User: The target is the N-terminal domain-containing PadR protein from bacteria, a transcription regulator, and the binder is a helical minibinder of 70 residues. What site does it cover?

Target sequence: MNKDNAIIQIKKGALEYCVLAVIAREENYGYQIVKILGEHGLITPEGTIYPLLARLKKDGLVTAAWRAPKQGSPRKYYRITDAGDAALKEFRLSWSDFAGSVDCVLLKNNRGA

Starting binder: GEREMINAILQLGRKYGLDPSYVQRLIDAVRNGDVAALKRLLAEHKRSPKSDPHVIEVLLQIIEEIKEAQ

Predicted structure:
């Protein structure tokens, strides 16, 4: 089993919910989302975020609008929907259960009750 | 939509001093839904000594929005 492939797949499965979580805290645009995720070691190469944002929008989890502030460049901003917030809350619980189960099998059996 | 993307291109052109013929090629590509042309125009900008990360970001978002519509 290729160790790097396994971690890559786990990260890919979680990444869209990490993006959604960043947007849930405040509406945001792609460049800033990449920066925030990079600070947590969830690196997305330039350009890979935009297909993911498009999928979130297609699934109704975010909305998007172009904005052109006077002192900035035009940017597409993303805002979480009620459906997106619900999906994020469900994922947090599912992830906690998953991580706990994995840790139980991999790590905690050595300690006993 | 198409109208918002063209407005964004026009604003980019003014703010970053993009060549008018380049701006027109971007607009034409958007109107035609031509993702391949947009990718080539993005690559042209990246090779320019005046390449700017904000221009790149907007073009990437435009490409993805057109792909969504197809």
């Amino acid at each position: 089993m290729n160790k790097d492939n396994a971690i890559i797949q786990i990260k890919k499965g979680a990444l869209e919910y990490c993006v959604l979580a960043v947007i849930a805290r405040e509406e945001n645009y792609g460049y800033q989302i990449v920066k925030i995720l990079g600070e947590h070691g969830l690196i997305t190469p330039e350009g890979t975020i935009y297909p993911l944002l498009a999928r979130l929008k297609k699934d109704g989890l975010v909305t998007a609008a172009w904005r052109a502030p006077k002192q900035g460049s035009p940017r597409k901003y993303y805002r979480i929907t009620d459906a997106g917030d619900a999906a994020l809350k469900e994922f947090r619980l599912s992830w906690s259960d998953f991580a706990g189960s994995v840790d139980c099998v991999l790590l905690k059996n050595n300690r006993g009750a | 939509g198409e109208r918002e993307m063209i407005n964004a291109i026009l604003q980019l052109g003014r703010k970053y001093g993009l060549d008018p013929s380049y701006v027109q090629r971007l607009i034409d590509a958007v109107r035609n839904g031509d993702v391949a042309a947009l990718k080539r125009l993005l690559a042209e900008h990246k090779r320019s000594p005046k390449s700017d990360p904000h221009v790149i970001e907007v073009l990437l978002q435009i490409i993805e929005e057109i792909k969504e519509a197809q």

Model: All structures and binding outcomes here are computed predictions, with nothing measured in an assay. Binder helix 1 lies over target W66, on a strand, and the loop around P74. Binder helix 4 also meets W66 and runs past target Y31, Y50, R75 and K76. Each design is compared with the best so far, called the parent sequence.

User: Suppose I introduce L60Y. What happens to binding?

Model: Binder L60, on helix 4, rests against target Y50. Predicted binding increases, and L60Y joins the parent sequence. The tyrosine keeps that contact and reaches target G47, while binder K46 gains a salt bridge to target E46. The ring probably covers surface left open by glycine's lack of a side chain.

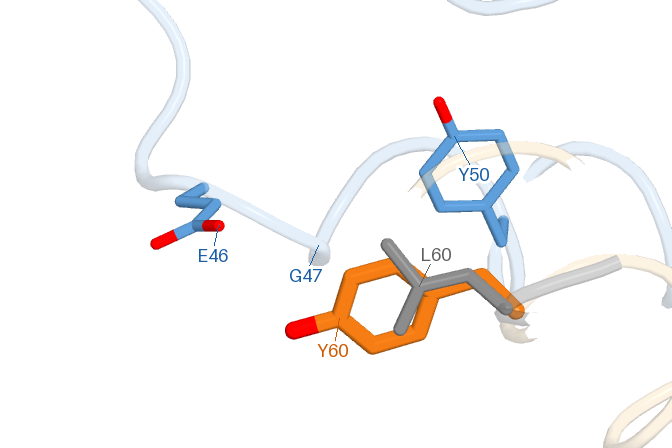
L60Y near target E46, G47 and Y50, with the old side chain gray, the new one orange and target residues blue. In every panel, a dashed line is a polar contact in that particular model; some don't hold up in repeat predictions, and the text doesn't count them.

User: Could you tell me if A8E with Q61F makes this a weaker binder?

Model: Binder A8, on helix 1, touches target W66. Binder Q61, on helix 4, sits among target Y50, W66 and K76, hydrogen bonding to the K76 backbone. Yes, it is predicted to be far weaker. No reliable binding pose emerges, and either change could be responsible.

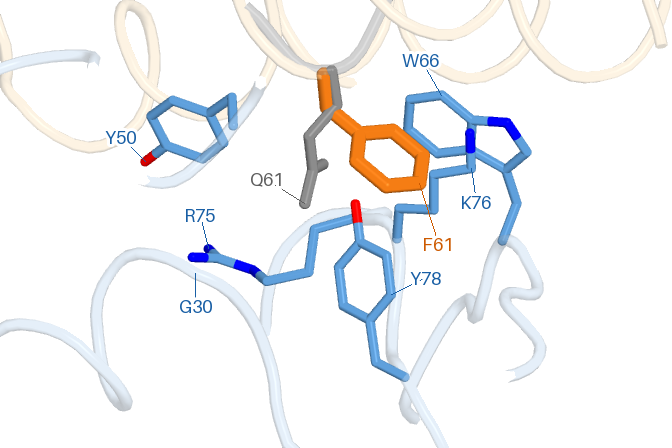
Q61F laid onto the earlier design's pose, near target Y50, W66 and K76.

User: If the parent sequence acquired I66V, which way would binding move?

Model: Binder I66, on helix 4, has no consistent contact with the target. Binding is expected to stay about flat, so the change is not kept. Valine makes no lasting contact either, which may explain the indifference, although binder K15 and Y16 pick up contacts around target S73.

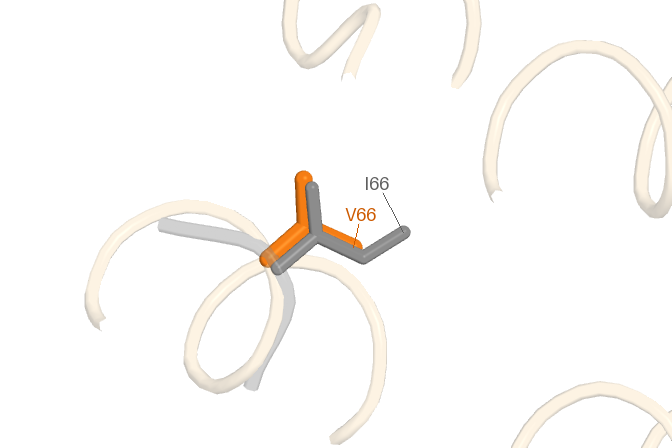
I66V, with no target residue close enough to draw.

User: Assess whether M5E with E64F damages binding.

Model: Binder M5, on helix 1, leans on target W66, and binder E64, on helix 4, meets target Y50 and P51. It does; predicted binding suffers badly. The binder cannot be placed with confidence. A charge beside the tryptophan may be costly, but this pair does not separate the two effects.

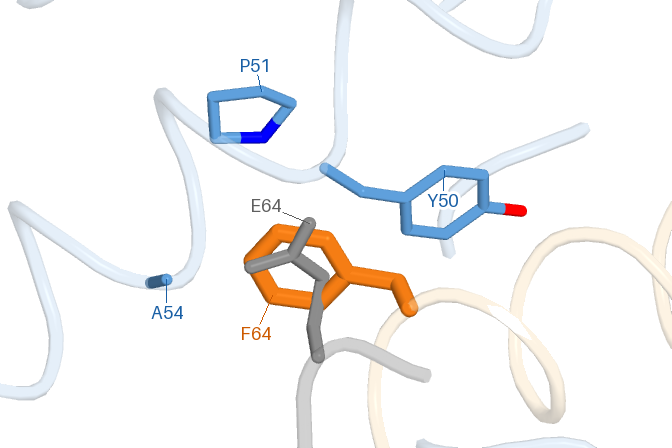
E64F near target Y50, P51 and A54.

User: Tell me what Y60I does to affinity.

Model: Binder Y60 covers target G47 and Y50. The change lowers predicted affinity sharply. Isoleucine touches only Y50, binder K46 loses its salt bridge, and binder E64 leaves target P51. A short, branched side chain apparently cannot span what the ring does.

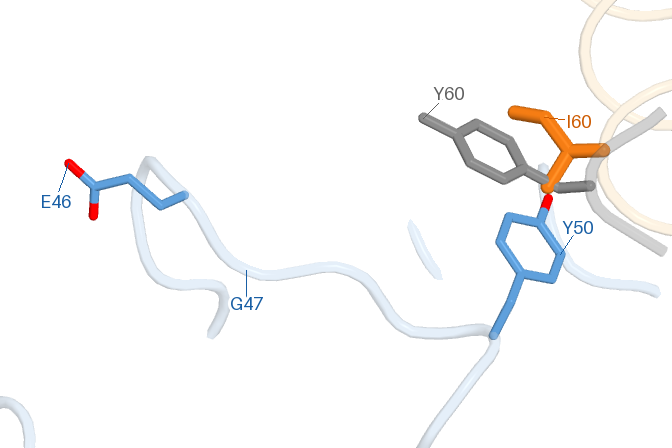
Y60I near target E46, G47 and Y50.

User: Say I introduce Q61F alone. What happens to binding?

Model: Binder Q61 lies between target Y50, W66 and K76. Predicted binding decreases greatly, with no dependable pose. This change is therefore harmful even without A8E, plausibly because a rigid ring is too bulky for the space.

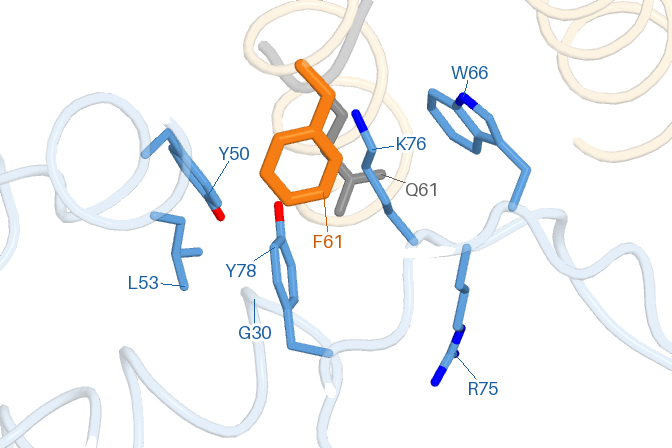
Q61F among target Y50, W66, K76 and Y78.

User: I wonder whether A8I with I62P weakens the binder.

Model: Binder A8 and I62 meet target W66 from helices 1 and 4. Yes, the modelled binder is much weaker, and its placement is uncertain. Proline tends to break helices and isoleucine may crowd the tryptophan, though neither change is tested alone.

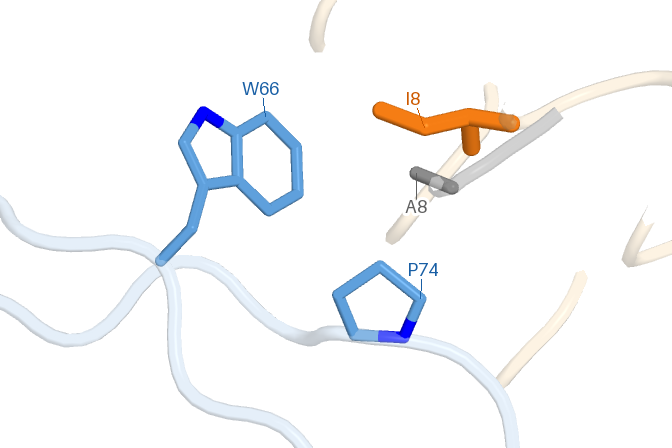
A8I near target W66 and P74.

User: Hypothetically, where would binding move with E57D and Y60R?

Model: Binder E57, on helix 4, hydrogen bonds to the backbone of target G30 and Y31, touches Y50 and forms a salt bridge with R75. Binder Y60 covers target G47 and Y50. Downward, the prediction says. Aspartate keeps the Y31 bond and the salt bridge, loses G30 and gains a hydrogen bond to Y50. Arginine misses G47, and binder K46 loses its salt bridge. This pair alone cannot show which change costs more.

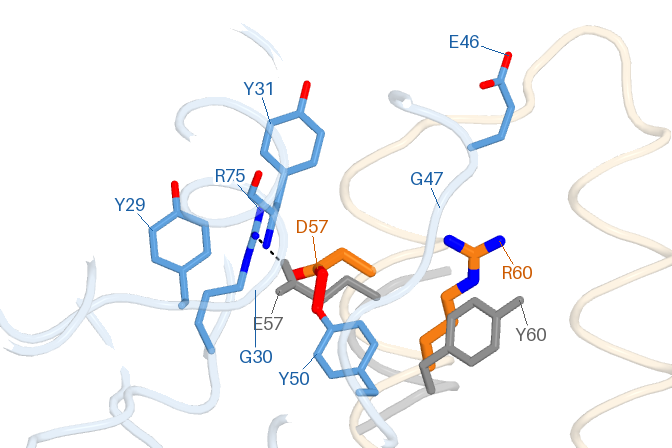
E57D and Y60R near target Y31, G47, Y50 and R75.

User: Assess whether Y60M with E64F harms binding.

Model: Both binder residues touch target Y50, with Y60 also on target G47 and E64 on target P51. It does; computed binding falls steeply. Phenylalanine keeps the glutamate's partners, but methionine misses G47. The binder also loses its K46 salt bridge and its hydrogen bond to target G30. The resemblance to Y60I suggests that removing the tyrosine contributes.

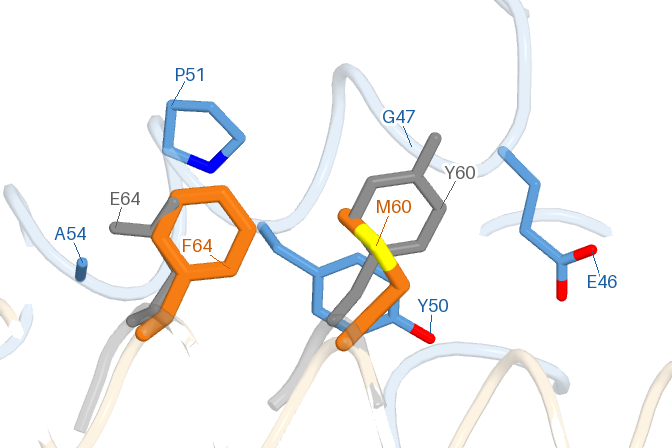
E64F and Y60M near target G47, Y50 and P51.

User: What does P53F do to affinity?

Model: Binder P53, early in helix 4, sits against target Y31. The change lowers predicted affinity. Phenylalanine still touches Y31, while binder H54 loses its packing against target R75 and binder E57 gains a hydrogen bond to target Y50. These contacts do not clearly explain the drop.

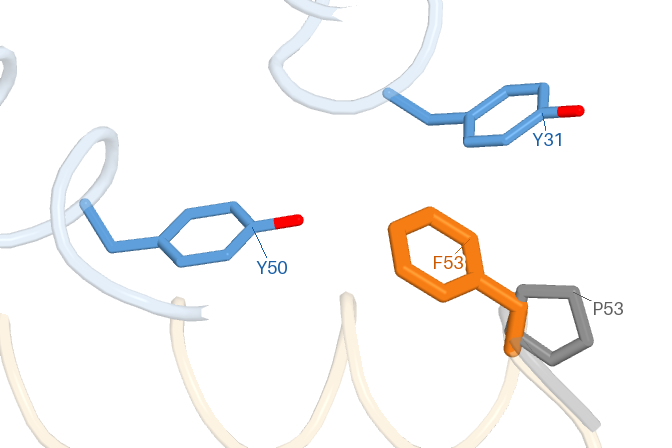
P53F near target Y31 and Y50.

User: Suppose I make E57D by itself. What happens to binding?

Model: Binder E57 holds the backbone of target G30 and Y31, touches Y50 and pairs with R75. Predicted binding increases greatly, and E57D joins L60Y in the parent sequence. Aspartate hydrogen bonds to Y50 and the Y31 backbone, giving up the G30 bond and the salt bridge. Binder Q61 switches its hydrogen bond from target K76 to Y78. The shorter acid probably fits this spot better, which points to Y60R as the liability in the earlier pair.

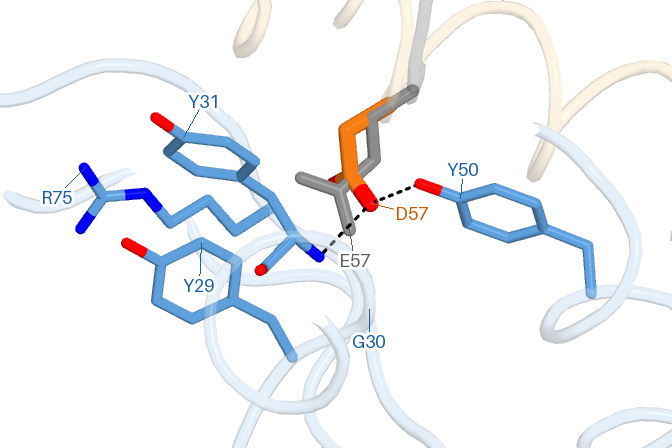
E57D near target G30, Y31, Y50 and R75.

User: Might P53S with Y60M make it a weaker binder?

Model: Binder P53 touches target Y31, and binder Y60 now spans target E46, G47 and Y50. Yes, far weaker by prediction. Serine retains Y31, but methionine reaches only Y50, and binder K46 again loses its salt bridge. That pattern suggests the missing ring matters, though losing proline could add to the cost.

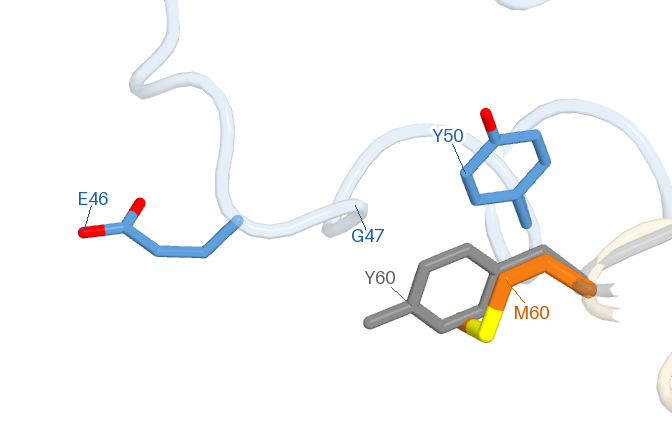
Y60M near target E46, G47 and Y50.

User: If the parent sequence took on H54Q and Y60W, which direction would binding go?

Model: Binder H54, on helix 4, contacts target Y31, while binder Y60 lies across target E46, G47 and Y50. The expected direction is downward. Glutamine keeps Y31 and hydrogen bonds to target R75; tryptophan keeps G47 and Y50 but not E46. Helix 1 loses contacts with target S73 and P74, and binder K15 comes near the likewise positive R75. Those costs may outweigh the new bond.

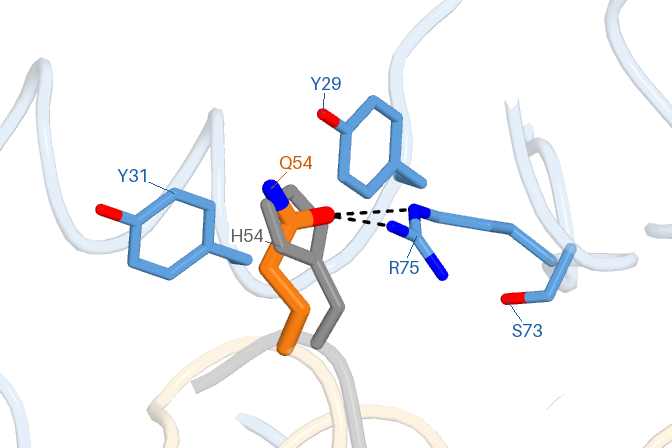
H54Q near target Y29, Y31, S73 and R75.

User: Judge whether D57V damages binding.

Model: Binder D57 touches target G30 and hydrogen bonds to target Y50 and the Y31 backbone. It does; modelled binding suffers heavily. Valine touches all of these and target Y29 too, but its side chain cannot hydrogen bond. Filling the space seems insufficient where the target's polar groups need a partner.

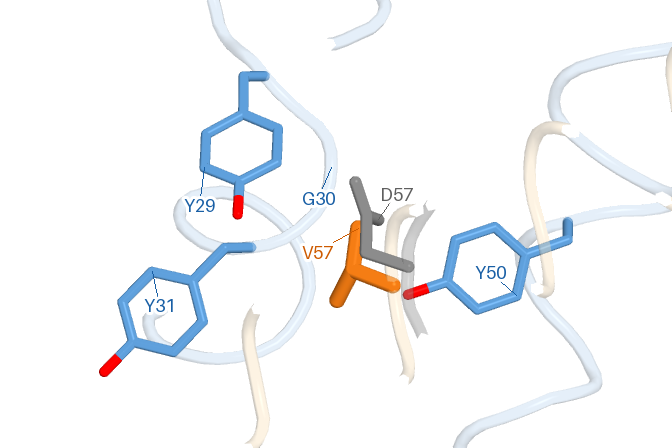
D57V near target Y29, G30, Y31 and Y50.

User: Tell me what A8E alone does to affinity.

Model: Binder A8 nestles against target W66 and P74. The change lowers predicted affinity drastically, leaving no trustworthy pose to inspect. Glutamate is probably too large, too charged or both for this snug, nonpolar spot.

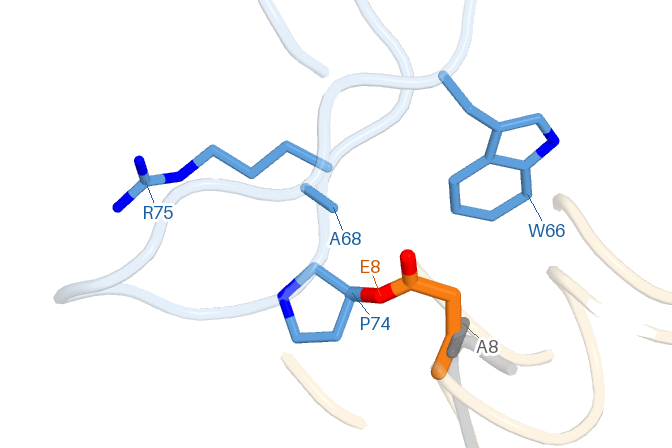
A8E near target W66, A68 and P74.

User: What happens to binding if I introduce D57L and Q61I?

Model: Binder D57 hydrogen bonds to target Y31 and Y50. Binder Q61 touches target Y50, W66 and K76 and hydrogen bonds to Y78. Predicted binding decreases severely, and no convincing complex forms. Lost hydrogen bonding at position 57 would echo D57V, but the isoleucine's share is unknown.

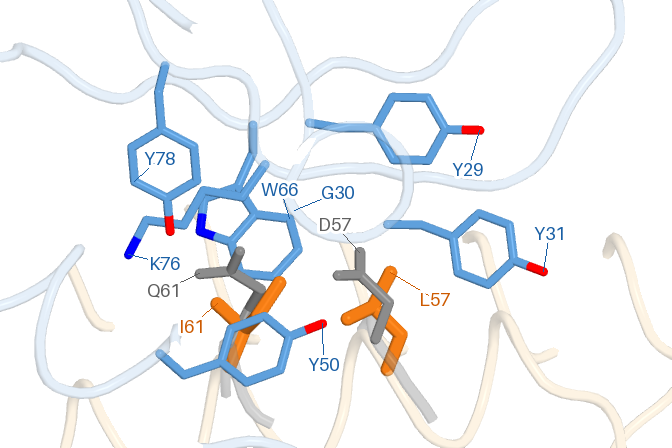
Q61I and D57L near target Y31, Y50, W66 and Y78.

User: Could you say whether E4N with Y60F gives a weaker binder?

Model: Binder E4, on helix 1, touches target W66, and binder Y60 meets target E46, G47 and Y50. Yes, a weaker binder is predicted. Asparagine keeps W66, and phenylalanine keeps G47 and Y50 but misses E46. Binder M5 and L12 also part from target W66 and P74, respectively. The tyrosine hydroxyl may matter, but so may the looser helix 1.

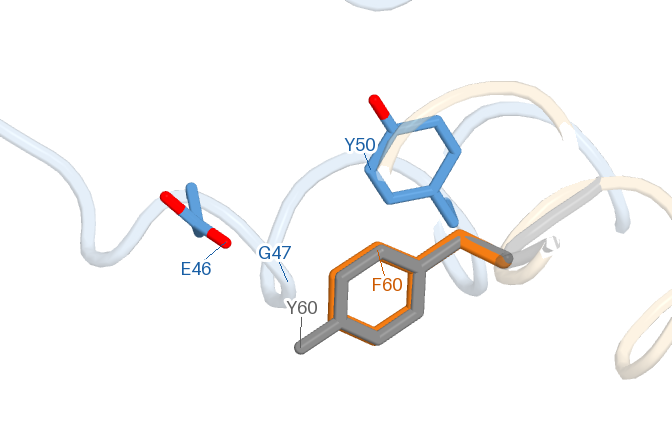
Y60F near target E46, G47 and Y50.

User: Imagine the parent sequence acquires K15I and Q61S. Where would binding move?

Model: Binder K15, on helix 1, lies against target G72 and S73. Binder Q61 sits among target Y50, W66 and K76, bonded to Y78. Upward, according to the prediction, and both changes enter the parent sequence. Isoleucine only grazes the loop, and serine keeps just W66 and K76. Elsewhere, binder Y60 gains a hydrogen bond to target E46, binder H54 reaches target S73 and binder E64 reaches target A54, although binder Y16 loses its bond to S73 and binder D57 leaves target G30. A smaller residue at 61 may let helix 4 settle better, but neither change can be credited alone.

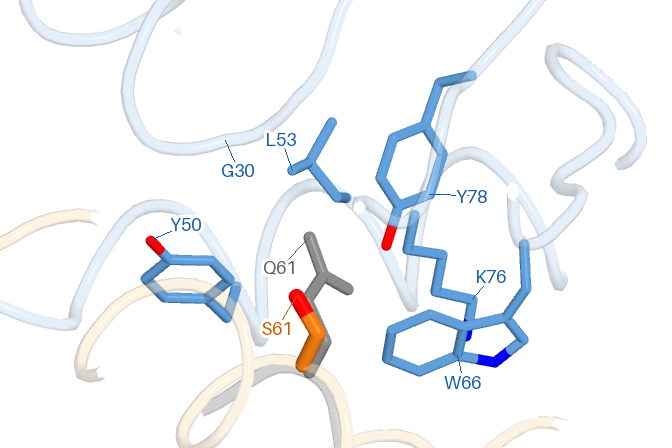
Q61S near target Y50, W66, K76 and Y78.

User: Assess whether K46F with E64D hurts binding.

Model: Binder K46, on helix 3, pairs with target E46, and binder E64 rests on target Y50, P51 and A54. It does; predicted binding suffers. Phenylalanine finds no stable contact, while aspartate trades its packing for salt bridges to target K57 and K76. Contacts along the target loop also shuffle. The new charge pairs apparently do not repay the losses.

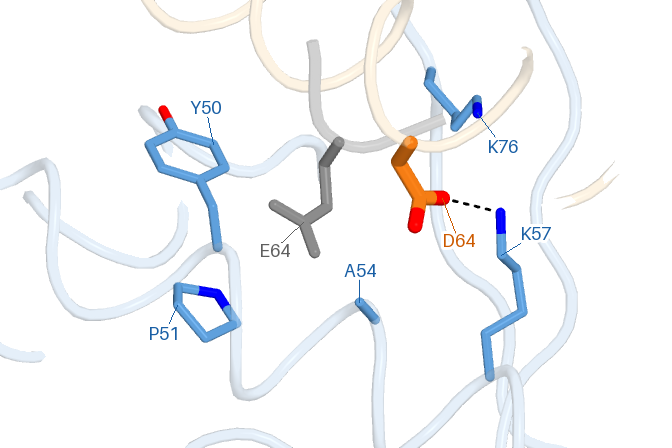
E64D near target Y50, P51, A54, K57 and K76.

User: Which design is best overall?

Model: The one carrying L60Y, E57D, K15I and Q61S. It is predicted to bind far better than the start, with a confidently modelled interface.

Its sequence: GEREMINAILQLGRIYGLDPSYVQRLIDAVRNGDVAALKRLLAEHKRSPKSDPHVIDVLYSIIEEIKEAQ

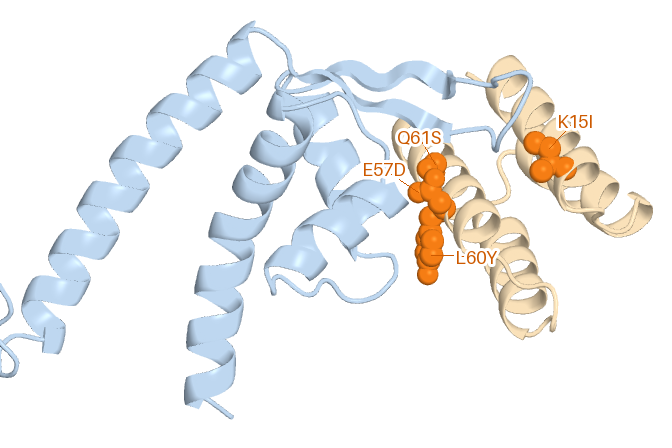
The whole final complex, with the target pale blue, the binder pale orange and side chains that differ from the start as orange spheres.

User: What does this target want from a binder?

Model: The predictions most clearly favor two residues on helix 4. One is aspartate at 57, a short acid that hydrogen bonds to target Y50 and the Y31 backbone. The other is tyrosine at 60, whose ring covers target G47 and Y50 while its hydroxyl can reach target E46. Serine at 61 is favored too, though only tested alongside isoleucine at 15.

The modelled interface also surrounds target W66 with binder E4, M5, A8, V58 and I62, with small alanine preferred at 8. Binder K46, E65 and E68 complement the charges of target E46, K76 and K57, respectively, although none is tested alone.

The predictions disfavor glutamate at 8, phenylalanine at 53 or 61, a hydrophobic replacement for the acid at 57, and giving up the tyrosine at 60. Paired changes suggest, less firmly, avoiding a charge at 5 or a proline in the middle of helix 4.